# Mutations at the interface of a nanobody and a VOC family protein

The starting design was a nanobody (VHH) modelled against a VOC family protein from Actinomycetes. All structures and effects on binding were computed rather than measured.

Target sequence: MGPLADAEVVAFVPSSDLTRSGKFFAEVLGLTIVEATLYAVVARGAGTTVRITLVNELAPQPFTVLGWVVPDIGRAVADLTEHGVVFLRYPGMPQDVAGVWASPSGDKVAWFADPDGNVLSLTEFAGQLVTGAC

Starting nanobody: EVQLVESGGGLVQPGGSLRLSCAASDYTSSILGIGWYRQAPGKGREFVAAIYRNGGTLYADSVKGRFTISRDNSKNTVYLQMNSLRAEDTAVYYCAAALRSIEGPDYWGQGTQVTVSS

The predicted pose of the binder on its target:
């Protein structure tokens, strides 16, 4: 048994404005705020804890720092767009009009940003349809 | 190094008001936020309120609408205005400052007693 095999993962997301980030994760993404302190706001979703951590300066990087697996990416994109999310478009990437990219394997991905510019993602795995046939 | 000095605690009747002050010595631009925690007898320290470098504020649900945190940058002082005080607000109030974001305040004051009793 590996030392962390049964441990829950905590995701850390940097923020320069805990109030703004907390509102985004709660009101736009629908997570539950379970703690607020001087250093962090803690949000909880399905089986995952997201610790939104105060930092002095933030230089967001051009890769996904946190993502969700969703059963229907079209619905998820529509719902988040209705809540004001603008999905990212990358030059040269064959994304549809809503910003969804379909890989050759059939996995689908869409990217957006939190208020600090941290890149977030949604993924619908093509294998979900296969695994769902159990 | 940052030293934090609280003042303004005391005895007050229910429904009354107090204003706590936290003066920061050697204040630097590296302080990300200053806030207040409180500890009632037999309990752990509880977050009360914070004010951040960008002016944003955060409050515990138990004090929203009654307490207001503010800052005077010219005096490097943070204030906690405590209105509509209740017996359950009785505690030692600690000023705390954060320079790092990982697990807790980097600096604490020595605390100031607030007692709400009739």
């Amino acid at each position: 048994m590996g030392p962390l095999a049964d441990a829950e993962v905590v995701a850390f997301v940097p923020s320069s404005d805990l109030t703004r980030s907390g509102k985004f994760f709660a009101e736009v993404l629908g997570l539950t705020i379970v703690e607020a302190t001087l250093y962090a706001v803690v949000a909880r979703g399905a089986g995952t804890t997201v610790r939104i951590t105060l930092v002095n300066e933030l230089a967001p990087q051009p890769f996904t720092v946190l993502g969700w697996v969703v059963p229907d990416i079209g619905r998820a994109v529509a719902d988040l767009t209705e809540h004001g999310v603008v999905f990212l478009r990358y030059p040269g990437m064959p994304q549809d009009v809503a910003g969804v990219w379909a890989s050759p394997s059939g996995d689908k991905v869409a990217w957006f940003a939190d208020p600090d510019g941290n890149v977030l993602s949604l993924t619908e795995f093509a294998g979900q349809l296969v695994t769902g046939a159990c | 190094e940052v030293q934090l000095v609280e003042s303004g605690g005391g005895l007050v009747q229910p429904g009354g008001s107090l204003r706590l002050s936290c003066a920061a010595s050697d204040y630097t631009s590296s302080i990300l936020g200053i806030g207040w925690y409180r500890q009632a007898p037999g309990k752990g320290r509880e977050f009360v309120a914070a004010i951040y470098r960008n002016g944003g504020t955060l409050y515990a649900d138990s004090v929203k609408g009654r307490f207001t945190i503010s800052r005077d940058n010219s005096k490097n002082t943070v204030y906690l205005q405590m209105n509509s005080l209740r017996a359950e607000d009785t505690a030692v109030y600690y000023c705390a400052a954060a320079l790092r974001s990982i697990e807790g305040p980097d600096y604490w004051g020595q605390g100031t007693q607030v007692t709400v009793s009739s």

Numbering is sequential along each chain, and residues belong to the nanobody unless labelled as the target's. Framework residues Tyr37 and Phe47, with Ala50, Tyr52 and Ala98, surrounded target loop residue Leu38, while CDR3 lay against target Tyr39. CDR2 also reached target Asp17 to Thr19, and Leu32 of CDR1 rested on target Leu54 to Asn56. Each mutant was compared with its parent sequence, the best design up to that point.

## Gly33 to Leu, Gly35 to Ser and Gly104 to Arg

Gly33 and Gly35 grazed target Leu38, and the Gly104 backbone hydrogen-bonded to target Tyr39. Upon mutation, the complex was predicted to form far less readily. No reliable pose emerged. Crowding around target Leu38 was plausible, but no single mutation could be blamed.

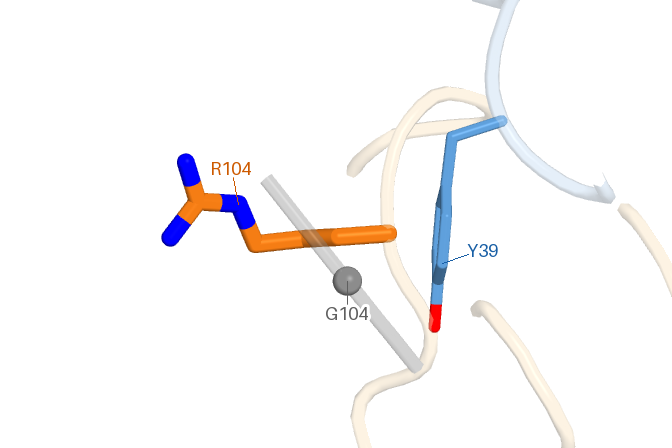
Gly104 (gray) to Arg (orange), overlaid on the parent pose, with target Tyr39 (blue). Only one of the repeated predictions is pictured each time, with dashes for its possible hydrogen bonds; some don't hold up in repeat predictions, and the text doesn't count them.

## Tyr52 to Trp

Tyr52 in CDR2 contacted target Leu18, Leu38 and Leu54 and hydrogen-bonded to the backbone of target Thr37 and Leu38. Predicted affinity was compromised with Trp. The mutant could not be placed confidently, perhaps because the indole is bulkier and lacks the hydroxyl.

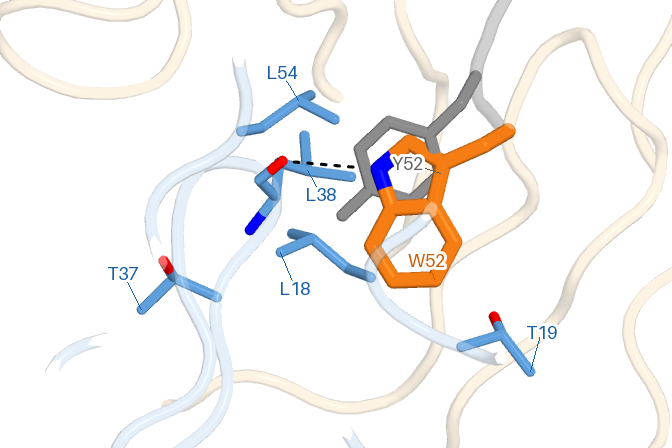
Tyr52 to Trp, with target Leu18, Thr37, Leu38 and Leu54.

## Arg100 to Glu

Arg100 in CDR3 had no consistent target contact. Our calculations indicated that Glu favored complex formation, and this mutant became the parent sequence. Glu100 lay against target Asn56 and hydrogen-bonded to it, suggesting that a carboxylate suited this loop amide better than the longer Arg did.

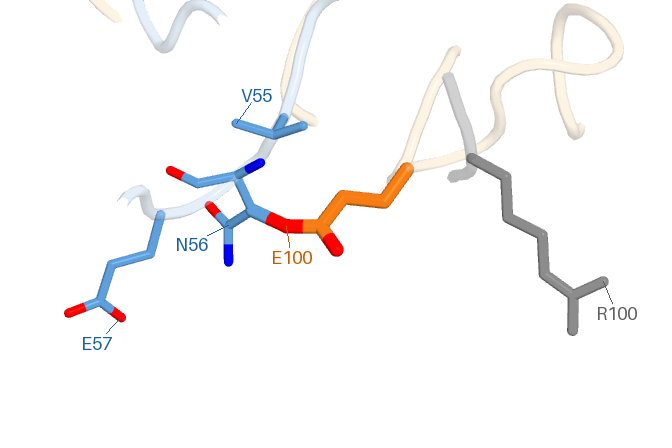
Arg100 to Glu, with target Val55, Asn56 and Glu57.

## Ile31 to Thr and Gly104 to Asp

Ile31 in CDR1 made no lasting contact, and Gly104 now only brushed target Tyr39. With both mutations, the modelled complex formed much less readily. There was no dependable pose to explain why.

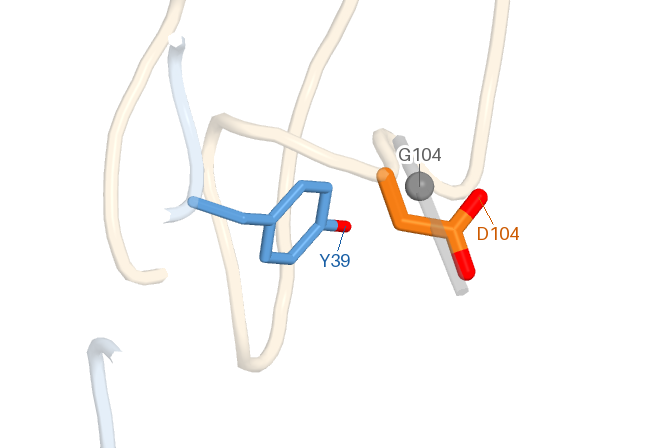
Gly104 to Asp, overlaid on the parent pose beside target Tyr39.

## Gly56 to Ala, Ser101 to Gly and Gly104 to Asp

Gly56 lightly touched target Thr19, as Ser101 and Gly104 did target Tyr39. Predicted affinity improved, and all three mutations were carried forward.

Ala56 met target Asp17, the Asp104 backbone hydrogen-bonded to target Tyr39, and Gly101 had no stable contact. Leu58 gained packing against target Leu18 and Thr19, and the Asn54 hydrogen bond moved from target Asp17 to the backbone of target Ser16. Ala50 lost its packing on target Leu38, and Tyr52 its bond to target Thr37. CDR2 may have settled better against the target helix, although individual contributions were unresolved.

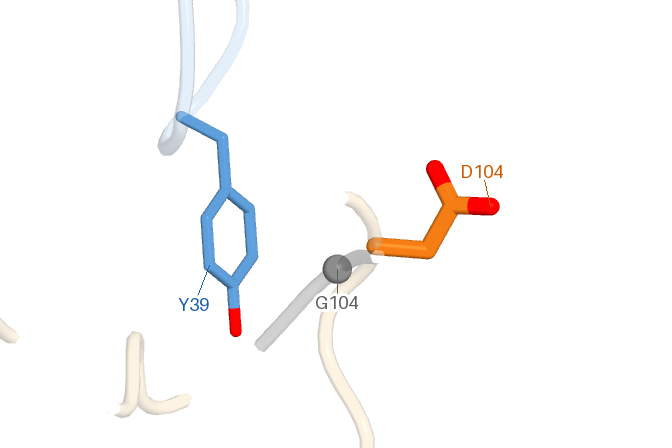
Gly104 to Asp, with target Tyr39.

## Gly33 to Arg, Thr57 to Ser and Ala98 to Ser

Gly33 bordered target Leu38, the Thr57 backbone hydrogen-bonded to target Thr19, and Ala98 sat against target Leu38 and Tyr39. Calculations indicated that the combination strongly disfavored complex formation. No convincing pose was found; added bulk or polarity may have disturbed this nonpolar patch.

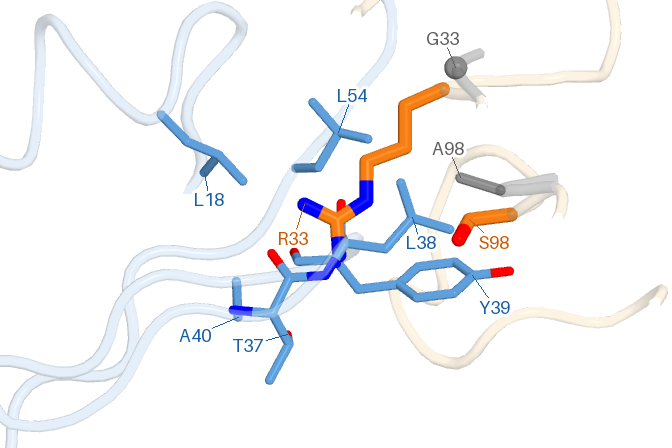
Ala98 to Ser and Gly33 to Arg, overlaid on the parent pose near target Leu38 and Tyr39.

## Tyr52 to Met and Ala56 to Val

Tyr52 packed against target Leu38 and Leu54 and bonded to the former's backbone, while Ala56 touched target Asp17. Upon their replacement, the complex was expected to form far less readily. Its geometry was uncertain. Loss of the ring and hydroxyl, or crowding by Val, could have been responsible.

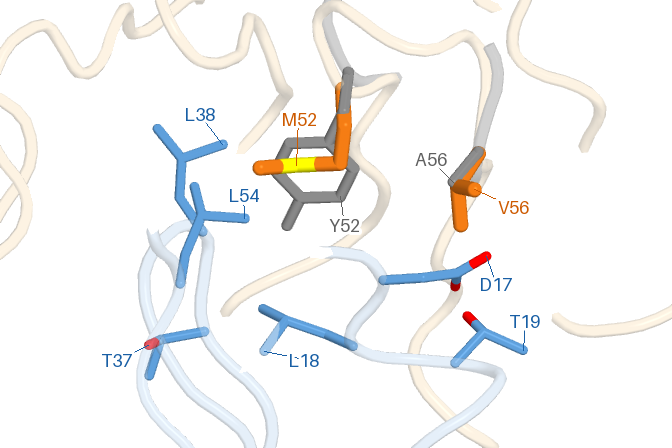
Tyr52 to Met and Ala56 to Val, overlaid on the parent pose near target Asp17, Leu38 and Leu54.

## Ala96 to Val and Glu100 to His

In CDR3, Ala96 grazed target Leu38 and Glu100 rested on target Asn56. Computed affinity for the double mutant was severely compromised. Without a reliable pose, the effects of added branching and a lost carboxylate remained unclear.

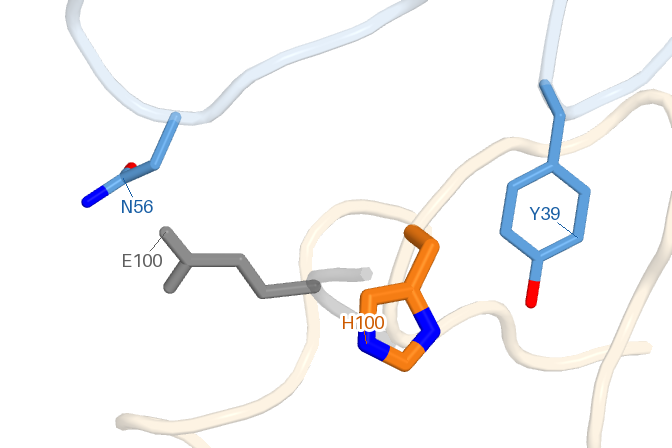
Glu100 to His, overlaid on the parent pose near target Tyr39 and Asn56.

## Ile34 to Phe

Ile34 in CDR1 made marginal contact with target Leu38. Our calculations indicated that Phe disfavored complex formation. That contact stayed marginal, but Asn54 lost its bond to target Ser16, and Leu58 its packing on target Leu18 and Thr19. The larger ring may have displaced CDR2 indirectly.

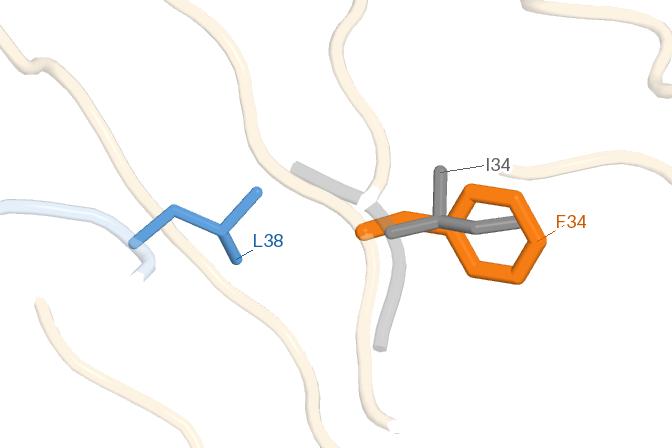
Ile34 to Phe, with target Leu38.

## Ile31 to Thr and Ile102 to Lys

Ile31 had no steady partner, whereas Ile102 in CDR3 lay against target Tyr39. Upon mutation, the modelled complex formed more readily, and both changes entered the parent sequence.

Thr31 also lacked a partner. Lys102 kept the packing, presumably through its methylene chain, and Glu103 lost a salt bridge with target Arg51. These contacts did not explain the gain. Thr31 and Asp104 now coexisted, so their earlier poor result apparently depended on the surrounding sequence.

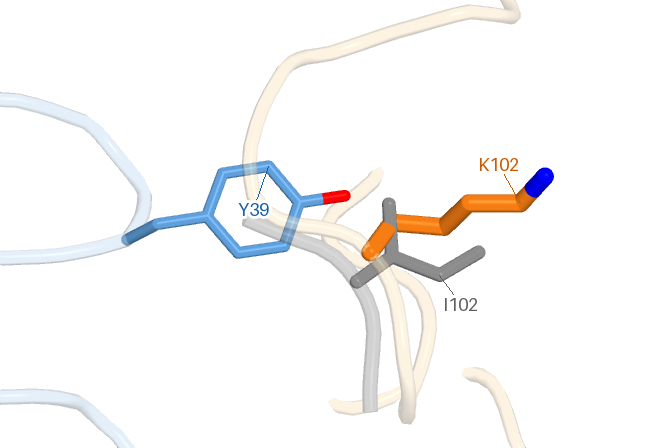
Ile102 to Lys, with target Tyr39.

## Tyr52 to Ser and Thr57 to Trp

Tyr52 bridged target Leu38 and Leu54, and the Thr57 backbone bonded to target Thr19. Predicted affinity for this mutant fell sharply.

Ser52 retained only target Leu54, while Trp57 kept the backbone bond and added packing on target Thr19. CDR1 gained backbone bonds to target Asn56, but the bonds from Asn54 to target Ser16 and from Ala97 to target Tyr39 disappeared. New peripheral contacts seemingly could not offset losses around the central loop.

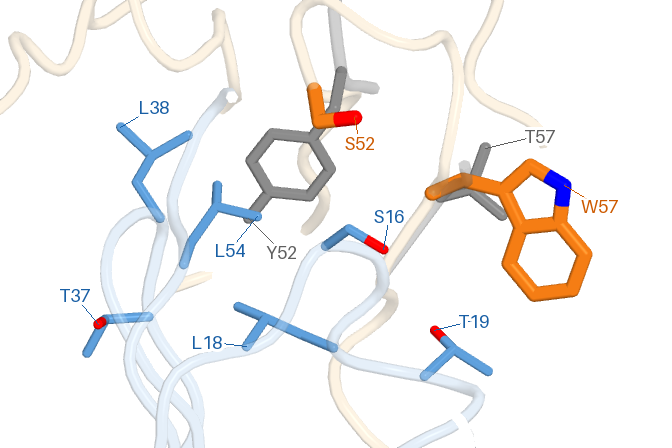
Tyr52 to Ser and Thr57 to Trp, with target Thr19, Leu38 and Leu54.

## Gly35 to Arg, Arg53 to Lys and Leu58 to Phe

Gly35 skimmed target Leu38, Arg53 brushed target Asn56, and Leu58 covered target Leu18, Thr19 and Val41. In the calculations, these mutations strongly disfavored complex formation. No trustworthy pose resulted, possibly because Arg35 or Phe58 needed too much room.

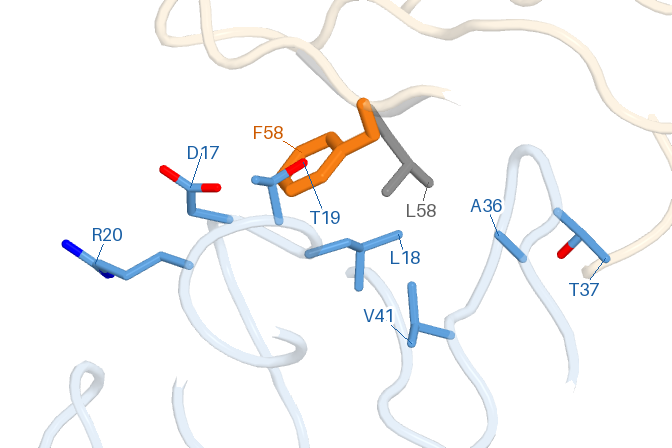
Leu58 to Phe, overlaid on the parent pose near target Leu18, Thr19 and Val41.

## Ala96 to Thr

Ala96 lay at the edge of target Leu38. With Thr, the complex was predicted to form about as readily, and the parent sequence was retained. Contact remained slight, suggesting that a small branched residue fitted here but added little.

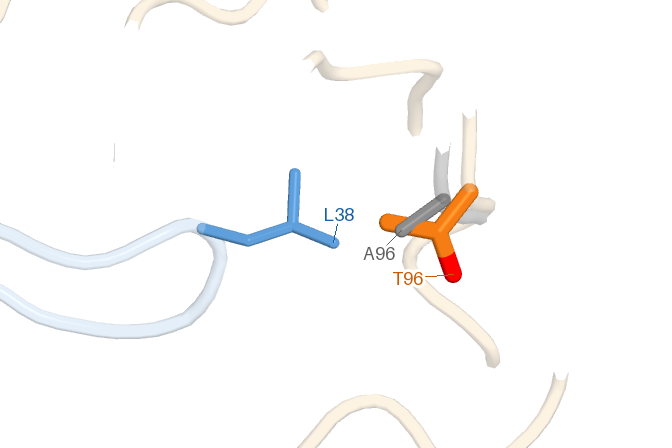
Ala96 to Thr, with target Leu38.

## Ile34 to Gly and Tyr52 to Arg

Ile34 scarcely touched target Leu38, which Tyr52 held through packing and a hydrogen bond. Modelled affinity was greatly compromised, and no clear pose emerged. Gly may have loosened the nanobody core, or Arg may have placed charge among the target's leucines.

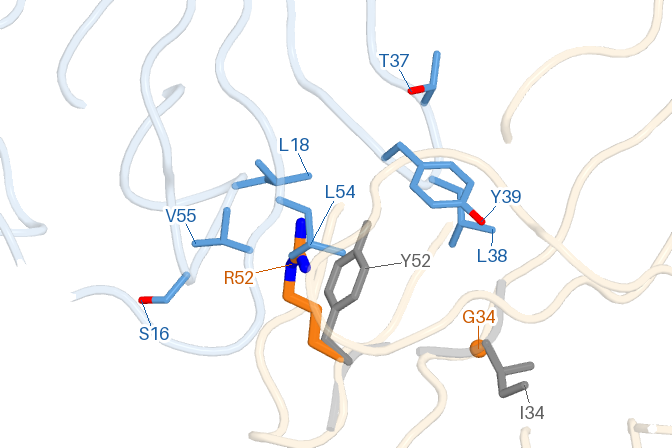
Tyr52 to Arg and Ile34 to Gly, overlaid on the parent pose near target Leu18, Leu38 and Leu54.

## Gly35 to Met and Lys102 to Ile

Gly35 bordered target Leu38, and Lys102 leaned on target Tyr39. Our calculations indicated that the pair of mutations heavily disfavored complex formation, leaving the pose uncertain. Because earlier parents had accommodated Ile102, crowding by Met35 was the likelier cause.

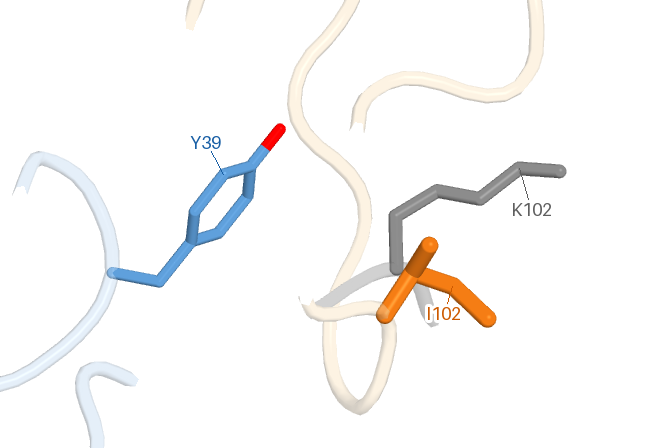
Lys102 to Ile, with target Tyr39.

## Tyr52 to Lys

Tyr52 contacted target Leu54 and both packed against and hydrogen-bonded to target Leu38. Upon this single mutation, the complex was predicted to form far less readily. No dependable pose remained, probably because a flexible, charged chain replaced the ring poorly between two leucines.

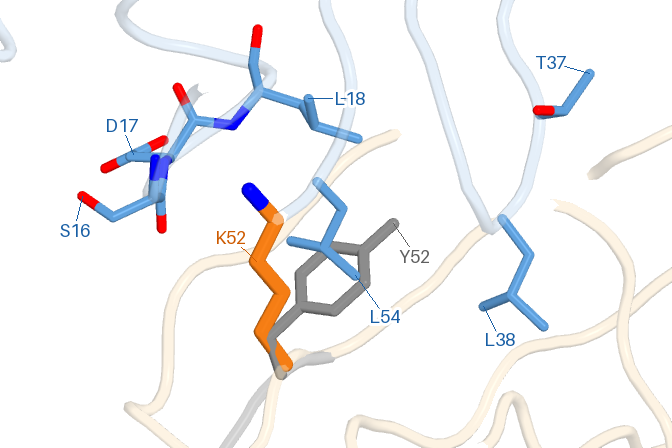
Tyr52 to Lys, overlaid on the parent pose near target Leu18, Leu38 and Leu54.

## Tyr52 to Phe and Pro105 to Leu

Tyr52 hydrogen-bonded to the backbone of target Leu38, and Pro105 sat against target Tyr39. Computed affinity for this mutant dropped steeply.

Phe52 contacted target Leu18, Leu38 and Leu54 without that bond. Leu105 still met target Tyr39, to which Lys102 gained a backbone bond, but Asn54, Ala56 and Leu58 lost contacts with target Ser16, Asp17 and Leu18, respectively. Either the hydroxyl or the rigidity of proline may have mattered.

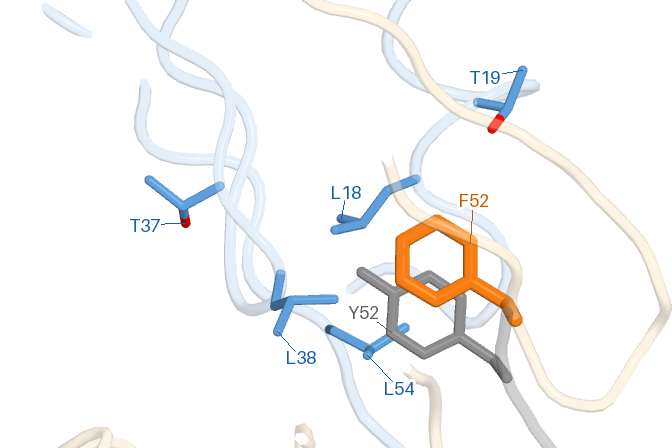
Tyr52 to Phe, with target Leu18, Leu38 and Leu54.

## Ala97 to Pro

The Ala97 backbone in CDR3 hydrogen-bonded to target Tyr39. Calculations indicated that Pro strongly disfavored complex formation, and the mutant could not be placed reliably. Proline lacks an amide hydrogen and restricts the backbone, so it probably distorted the base of the loop.

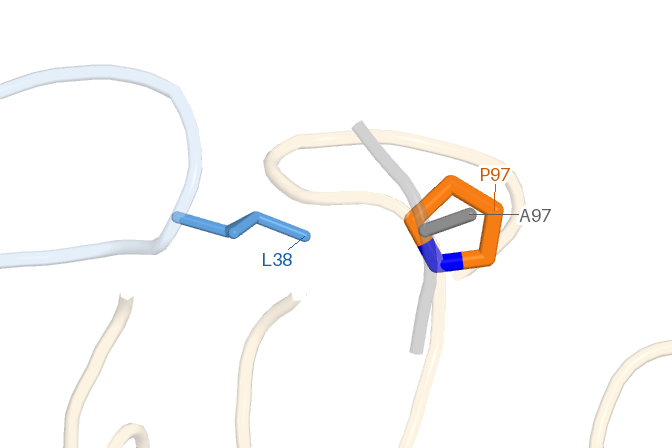
Ala97 to Pro, overlaid on the parent pose near target Leu38.

## The final design and the target's preferences

The best design carried Ile31 to Thr, Gly56 to Ala, Arg100 to Glu, Ser101 to Gly, Ile102 to Lys and Gly104 to Asp. Its predicted binding was far better than that of the starting design, and its interface was modelled with confidence.

Final nanobody: EVQLVESGGGLVQPGGSLRLSCAASDYTSSTLGIGWYRQAPGKGREFVAAIYRNGATLYADSVKGRFTISRDNSKNTVYLQMNSLRAEDTAVYYCAAALEGKEDPDYWGQGTQVTVSS

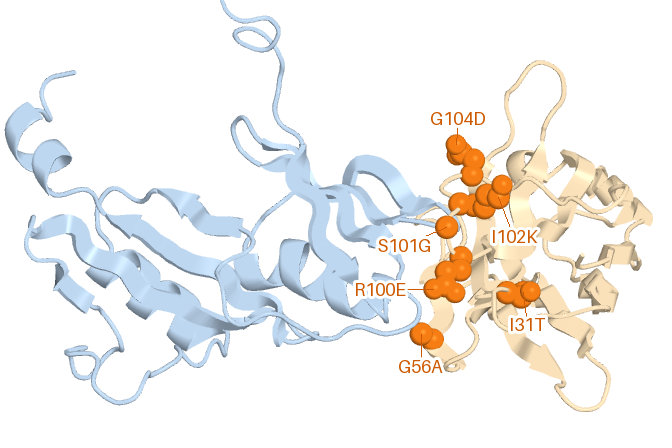
The final complex, with the target pale blue, the nanobody pale orange and the mutated side chains as orange spheres.

The predictions favored a close fit around target Leu38 and Tyr39. Aromatic Tyr37, Phe47 and Tyr52 enclosed the leucine, with both tyrosines bonding to its backbone. Target Tyr39 was held by the backbones of Ala97 and Leu99 and by packing from Ala98, Lys102 and Pro105. On the flanks, nonpolar Leu32 met target Leu54 and Asn56, while polar Asn54, small Ala56, the Thr57 backbone and nonpolar Leu58 lined target Ser16 to Thr19. Glu was preferred to Arg at nanobody position 100, although its contact with target Asn56 did not persist in the final model.

The predictions argued against replacing Tyr52, enlarging Gly33 or Gly35, or introducing Phe34 or Pro97, though the evidence on the glycines came only from combined mutations. They favored preserving the aromatic center and the space beside it while adjusting the surrounding loops.